# Nanobody edits against glucose-inhibited division protein B

The target is glucose-inhibited division protein B from Actinomycetota, possibly a single domain of it.

Target sequence: MRPSLGEVLDQLERSRHLGFLGDGPVGDHAAHALELLGAALRVGGGTVLDLGSGGGVPGLLALLEPAWTRVVLVDRSQRRCAFLRSCVAELGVGDLVDVVVGEAEIVARRDELRERADCVVARSFGPAAATVECAAPLVRVGGLVIVSDPPTGRSWPEDGLTALGLSELEHDGHTKLSIFEKTTPTDERFPRRAGVPARKPLWS

Starting nanobody, numbered sequentially along the chain: QVQLQESGGGLVQAGGSLRLSCAASGSISSMYVVTWYRQAPGKQREWVATMTFSGITLYASSVEGRFTLSRDNAKNTVYLQMNSLKPEDTAVYYCNLVTRRGEYWGQGTQVTVSS

The predicted pose of the binder on its target:
């Protein structure tokens, strides 16, 4: 049985109390998450992977939409993943949610995760190029990568995206989201080893 | 091609009510995630309310208890009922629709609440 909005918001309050969510009311975080996940429904549903899930946003909000039949929460922090596992237990959704601890670059090379997700969502967690270098290998051909952008926007050069197997989809510029279709498999050289995408992004 | 049209804005005294409409046209078979934002002059755009694909509603704390989202699927229209309006609610209100085909914005409707 899927949790209510109130039950999910209670977990986000716990998250904020522990310092895993930024400032502001949890309702604002939830609304942004729901917008990101709404854009993600363009893929039709299935498995959504939340890369750099942190305090559970946007990933836990996916539980509110039945079209998402599997949710994968990825974060490098043991402490944040222990929290996420406690959320999964309290919400009673262990059959729907996998929590994966690890560096994005390492997780993206696991056979059971590489090119498996219908959609990968990421809130900004580094340079734009690093984010999509890590996200692209996790999504299947025909799937989507959706990234939350800062107010100043981000650069998405066509040749850089093509190298990762991505193509930018036309999106109204009034939101802070960038949407990419996975058009070809990501070259096996990507993602580069842990830390390299952030230190030496493929583009600025 | 989808177009959104907001309507129902206007001038109202504090304590009054307005009902905003956001009507979708074009080839949408159903509405997905609908969000209302507002923006006062010189301020950043502010989230007001969201209705999910499954009909779950979420409100900003500044409007909770006063504003109510609803929708009429037969008309492809979402409504924002705004009661107990305050001068602080004065803004241009925007409807955002995220569907399986893309994201769409209306042009906005002005709400002005006089003290």
């Amino acid at each position: 049985m899927r949790p209510s909005l109130g039950e999910v918001l209670d977990q986000l309050e716990r998250s904020r109390h522990l310092g895993f969510l930024g400032d502001g009311p949890v309702g604002d975080h939830a609304a942004h998450a729901l917008e990101l996940l709404g854009a993600a429904l363009r893929v039709g549903g299935g498995t959504v992977l939340d890369l750099g899930s942190g305090g559970g946003v946007p990933g836990l909000l996916a539980l509110l939409e039945p079209a998402w039949t599997r949710v994968v929460l990825v974060d490098r922090s043991q402490r944040r993943c222990a929290f996420l596992r406690s959320c999964v237990a309290e919400l009673g959704v262990g059959d729907l949610v996998d929590v994966v601890v690890g560096e994005a670059e390492i997780v993206a090379r696991r056979d059971e995760l590489r090119e498996r997700a219908d959609c990968v969502v990421a809130r900004s967690f580094g340079p734009a190029a690093a984010t999509v270098e890590c996200a692209a290998p996790l999504v299947r051909v025909g799937g989507l990568v959706i990234v939350s952008d800062p107010p100043t926007g981000r650069s998405w050069p066509e040749d850089g995206l093509t190298a990762l197997g991505l193509s930018e989809l036309e999106h109204d510029g009034h939101t802070k989201l960038s949407i990419f279709e996975k058009t070809t498999p990501t070259d096996e050289r990507f993602p580069r080893r842990a830390g390299v995408p952030a230190r030496k992004p493929l583009w600025s | 091609q989808v177009q959104l049209q907001e309507s129902g804005g206007g001038l109202v005294q504090a304590g009054g009510s307005l009902r905003l409409s956001c009507a979708a046209s074009g080839s949408i078979s159903s509405m997905y995630v609908v969000t209302w934002y507002r923006q006062a002059p010189g301020k950043q755009r502010e989230w007001v309310a969201t209705m999910t694909f499954s009909g779950i509603t979420l409100y900003a704390s500044s409007v909770e208890g006063r504003f109510t989202l609803s929708r009429d699927n037969a008309k492809n229209t979402v409504y924002l009922q705004m009661n107990s309006l305050k001068p602080e609610d004065t803004a241009v209100y925007y409807c955002n629709l995220v569907t399986r085909r893309g994201e769409y914005w209306g042009q906005g409707t002005q709400v002005t609440v006089s003290s």

All structures and effects on binding are computed, not measured, and reflect how a structure prediction model scores the interface.

## S54N

The starting nanobody is the first reference. Its S54, in CDR2, grazes target L64 and E65 and is replaced by asparagine. The modelled interface deteriorates, and the mutant cannot be placed reliably on the target. The longer side chain may fit poorly here, but such light contacts explain little.

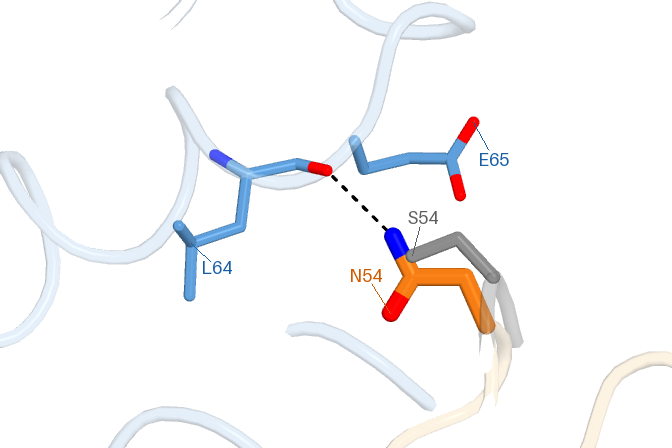
Close-up of S54N with target L64 and E65, showing the old side chain in gray, the new one in orange and target residues in blue. Here and below, any dashes link polar atoms that lie close in one sampled model; the text goes by what most predictions agree on, which may be fewer bonds.

## V98Y

Binder V98, in CDR3, rests against A39 in a target helix. Tyrosine is predicted to be harmful, and the edit is dropped. No dependable pose emerges, perhaps because a rigid ring is hard to accommodate against the helix.

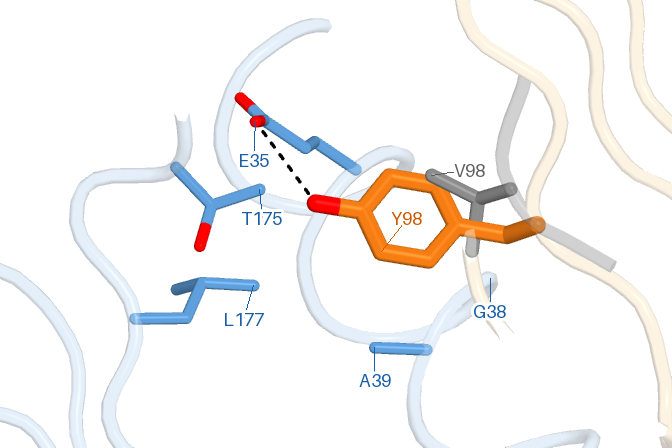
Close-up of V98Y with target E35, G38, A39, T175 and L177.

## L58V

In CDR2, L58 lies against a nonpolar patch formed by target L5, A30 and A31. The valine mutant is inferior by the score, so leucine stays. Its placement is uncertain; valine is still hydrophobic but probably too short to cover the patch.

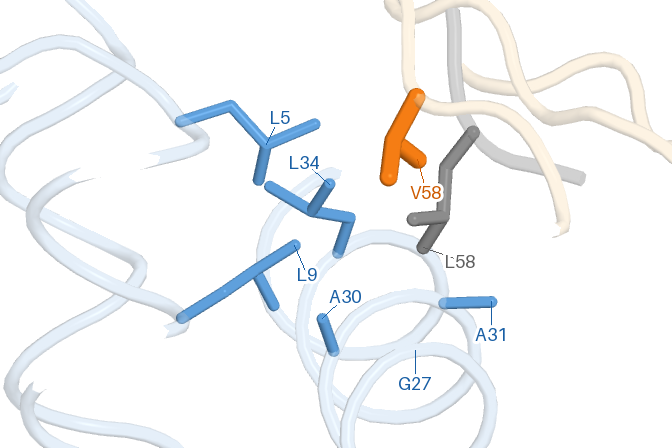
Close-up of L58V with target L5, L9, G27, A30, A31 and L34.

## T99N

CDR3 residue T99 has no consistent contact with the target. With asparagine, the modelled interface deteriorates and the reference stands. The mutant lacks a trustworthy pose, which the contacts do not explain. An effect on loop shape is possible.

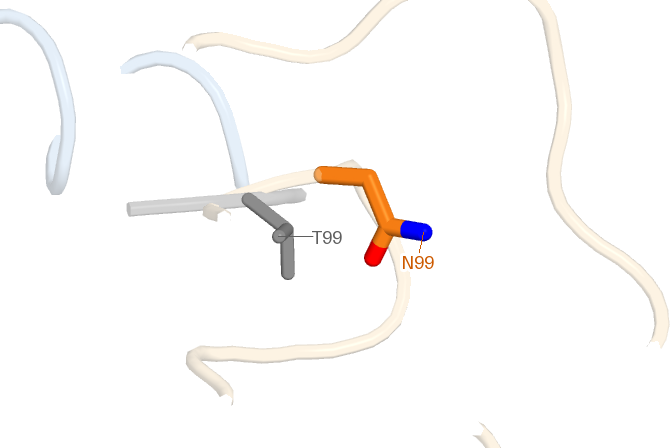
Close-up of T99N, with no target residue near enough to be drawn.

## T35Y

Binder T35, in CDR1, hydrogen-bonds to target E35. The edit to tyrosine is predicted to be harmful and is not kept. The pose becomes uncertain. Tyrosine also has a hydroxyl, but carries it much farther out, on a ring that may crowd the target helix.

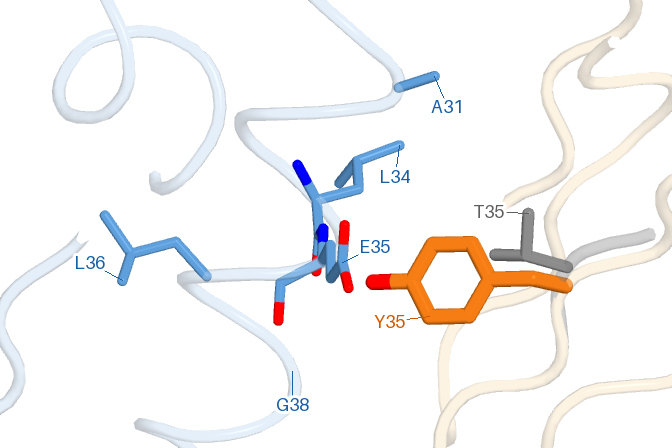
Close-up of T35Y with target A31, L34, E35, L36 and G38.

## V98R

Binder V98, which contacts target A39, becomes arginine. The modelled interface improves greatly, and this mutant becomes the reference. R98 lies along target G38 and A39, forms a salt bridge with E170 and hydrogen-bonds to T175. Its flexible stem probably preserves the helix contact while bringing a positive charge to an acidic region. Meanwhile, binder E103 loses its contacts with target H171 and sits near the like-charged E170 and D172.

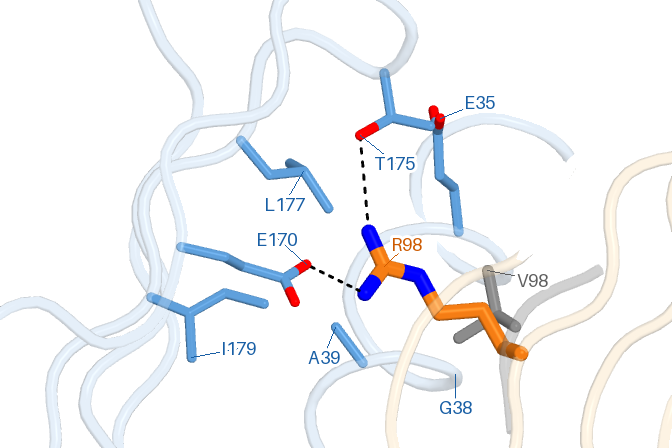
Close-up of V98R with target E35, G38, A39, E170, T175, L177 and I179.

## L58K

Lysine replaces binder L58, which covers target L5, A30 and A31. The result is far inferior by the score and is discarded. No reliable pose is found, plausibly because a charge is costly to bury on this nonpolar patch. Together with L58V, this suggests that both size and hydrophobicity matter.

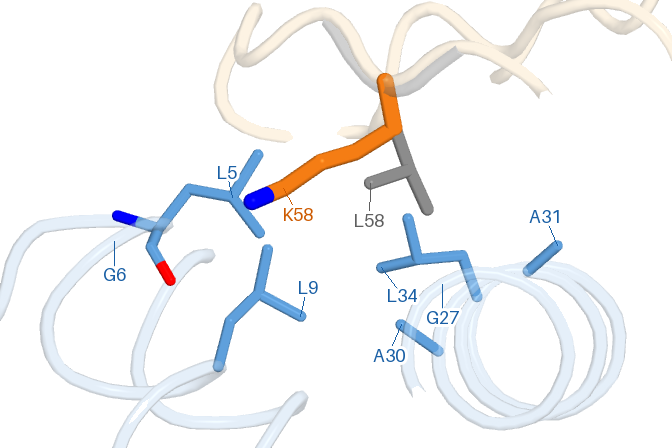
Close-up of L58K, laid onto the reference pose, with target L5, G6, L9, G27, A30, A31 and L34.

## S54A/R101W

In the current reference, binder S54 hydrogen-bonds to target E65 and the L64 backbone, while R101 in CDR3 only brushes target R42. Together, the edits are predicted to be harmful, and neither is kept. A54 makes only faint contact with target L64, E65 and P66, and W101 remains marginal at R42. Binder Y32 also loses its packing against target L41, as does binder W105 against T175. Removing the serine hydroxyl is a plausible cause, but the two edits cannot be separated.

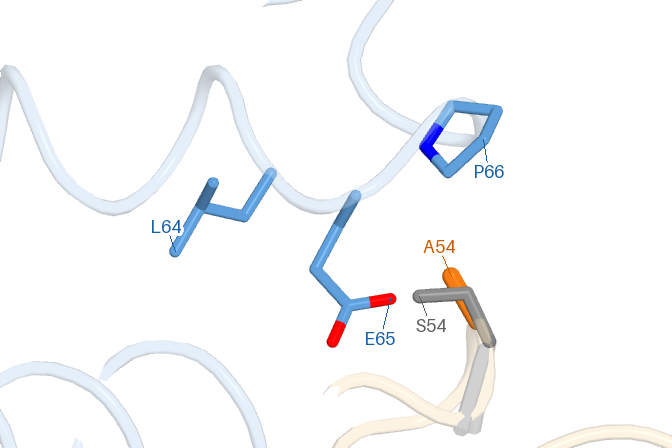
Close-up of S54A with target L64, E65 and P66.

## T52N

CDR2 residue T52 sits against target L34 and hydrogen-bonds to E65. With asparagine, the modelled interface deteriorates sharply, so threonine remains. The mutant has no well-defined placement. Asparagine can hydrogen-bond but lacks the methyl group that probably suits the neighboring leucine.

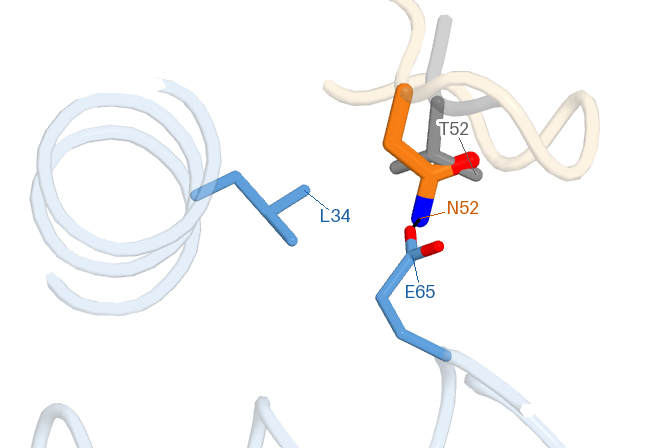
Close-up of T52N with target L34 and E65.

## F53R

F53, in CDR2, makes only glancing contact with target E65. The arginine mutant is superior by the score and becomes the reference. R53 forms a salt bridge with E65, a likely source of the gain. Elsewhere, binder T35 hydrogen-bonds to target E35, R98 gains a salt bridge to that same glutamate, and the R100 backbone hydrogen-bonds to target R42. Binder T52 loses its bond to E65, and L58 its contact with target L5.

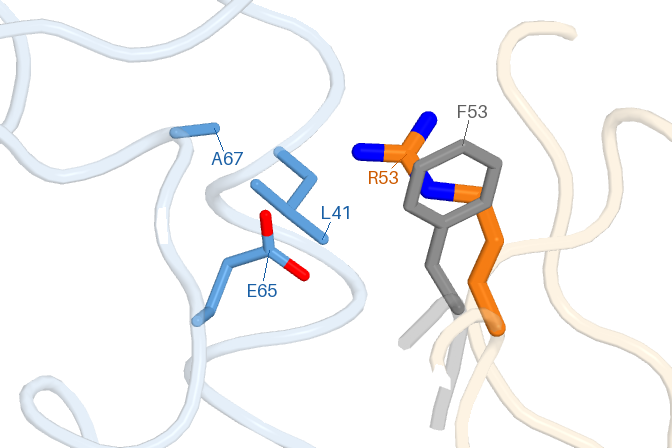
Close-up of F53R with target L41, E65 and A67.

## R98W

Binder R98 now pairs with target E35 and E170 while lying over G38 and A39. Tryptophan is predicted to be very harmful and is rejected. W98 contacts target A39, R42, E170 and I179; binder V33 gains contact with target G38, and W47 loses target D28. The added packing apparently cannot compensate for the lost salt bridges.

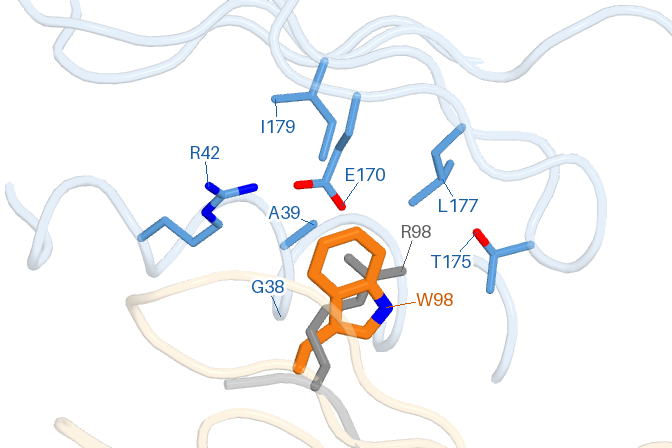
Close-up of R98W with target G38, A39, R42, E170, T175, L177 and I179.

## Y32I

In CDR1, Y32 rests against target G38, L41 and R42 and hydrogen-bonds to the L41 backbone. The modelled interface deteriorates severely with isoleucine, leaving the reference unchanged. The pose is unresolved. Isoleucine branches close to the backbone, a shape that may fit this end of the target helix poorly.

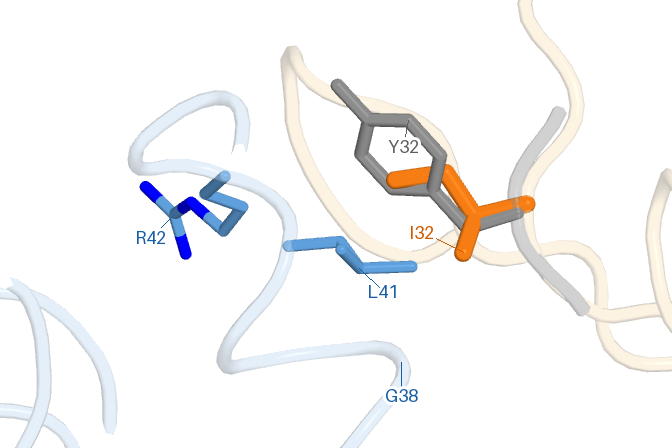
Close-up of Y32I with target G38, L41 and R42.

## T50D

Binder T50, in CDR2, contacts target L34 and is changed to aspartate. This mutant is far inferior by the score and is set aside. It cannot be positioned with confidence. A carboxylate next to hydrophobic L34 and acidic E35 of the target probably suffers both burial and repulsion.

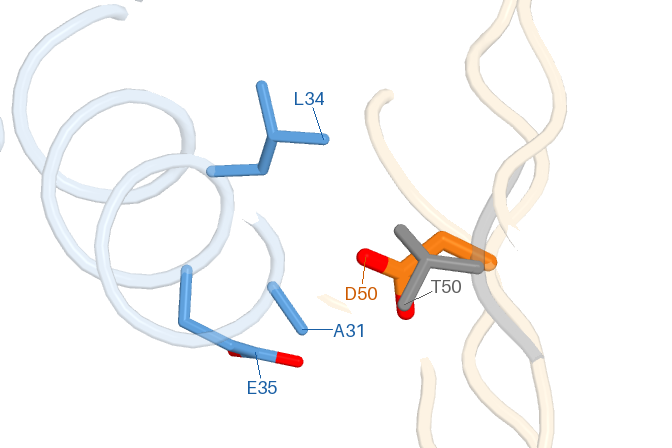
Close-up of T50D, laid onto the reference pose, with target A31, L34 and E35.

## R98Y

Tyrosine replaces binder R98, the partner of target E35, G38, A39 and E170. The edit is predicted to be strongly harmful, so arginine stays. No reliable pose results. Tyrosine has now fared worse than both valine and arginine here, suggesting that the site rewards flexible reach and positive charge over aromatic bulk.

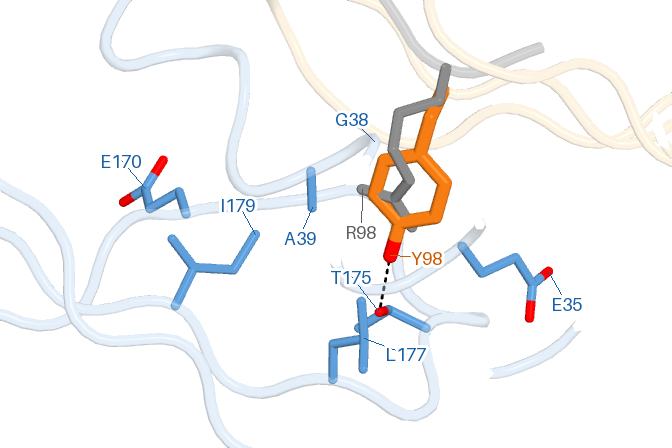
Close-up of R98Y with target E35, G38, A39, E170, T175, L177 and I179.

## V33L

CDR1 residue V33 only skims target L34, E35 and G38. With leucine, the modelled interface improves, giving a new reference. L33 settles against L34 and E35, probably because its extra length closes a gap to the helix. The gain comes even though binder R98 loses its salt bridge to E35.

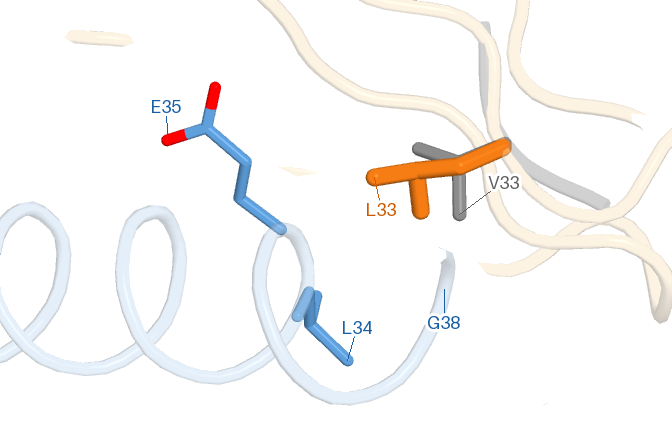
Close-up of V33L with target L34, E35 and G38.

## Y32L/E103S

Binder Y32 contacts target L41 and R42 and hydrogen-bonds to the L41 backbone. E103, in CDR3, sits close to the like-charged target E35, E170 and D172. The double edit is predicted to be helpful and is carried forward.

L32 keeps the packing against L41 and R42 without the hydrogen bond, while S103 touches and hydrogen-bonds to D172. Binder T50 picks up contact with target L34, and W105 with D172 and T175. Relief of charge repulsion is a plausible reason, and leucine may fit where isoleucine did not, but neither edit is tested alone.

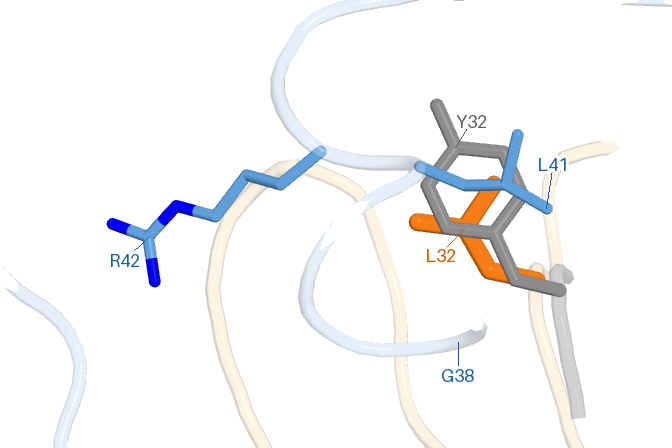
Close-up of Y32L with target G38, L41 and R42.

## The resulting design

The best design carries Y32L/V33L/F53R/V98R/E103S. It is far superior to the starting nanobody by the score, and its interface is predicted with confidence.

Final sequence: QVQLQESGGGLVQAGGSLRLSCAASGSISSMLLVTWYRQAPGKQREWVATMTRSGITLYASSVEGRFTLSRDNAKNTVYLQMNSLKPEDTAVYYCNLRTRRGSYWGQGTQVTVSS

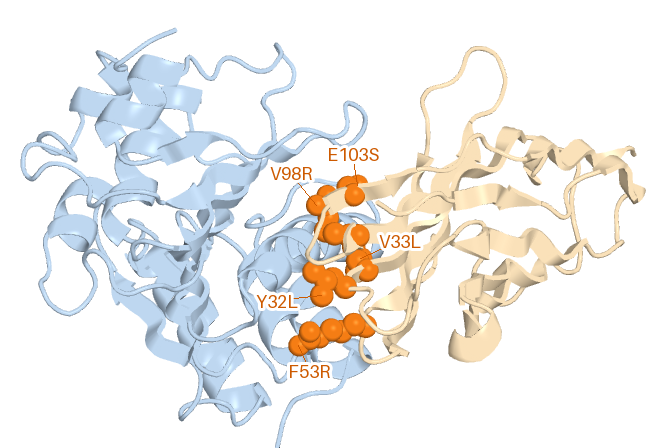
The whole final complex, with the target in pale blue, the binder in pale orange and side chains that differ from the start as orange spheres.

## What the predictions favor

The predictions favor nonpolar cover for the target helices. Binder L32 meets target L41 and R42, while L33, T50 and T52 gather around target L34. Binder I56 covers target L5 and L64, and L58 covers L5, A30 and A31. In the framework, W47 lies against target G27, D28 and A31, and W105 against D172, H174 and T175.

At the target's acidic residues, they favor positive or neutral hydrogen-bonding partners: binder R53 for E65, Y37 for E35, and S103 with W105 for D172. Arginine is the best residue tried at binder position 98, although the final model shows it packing against target G38 and A39 without its earlier salt bridges. Binder R45 and the R100 backbone add hydrogen bonds to the target's H174 backbone and R42, respectively.

The predictions disfavor aromatic rings at binder positions 35 and 98, valine or lysine at 58, aspartate at 50, isoleucine at 32, and asparagine at 52, 54 or 99. Glutamate at 103 is probably also best avoided, though that evidence comes from a paired edit.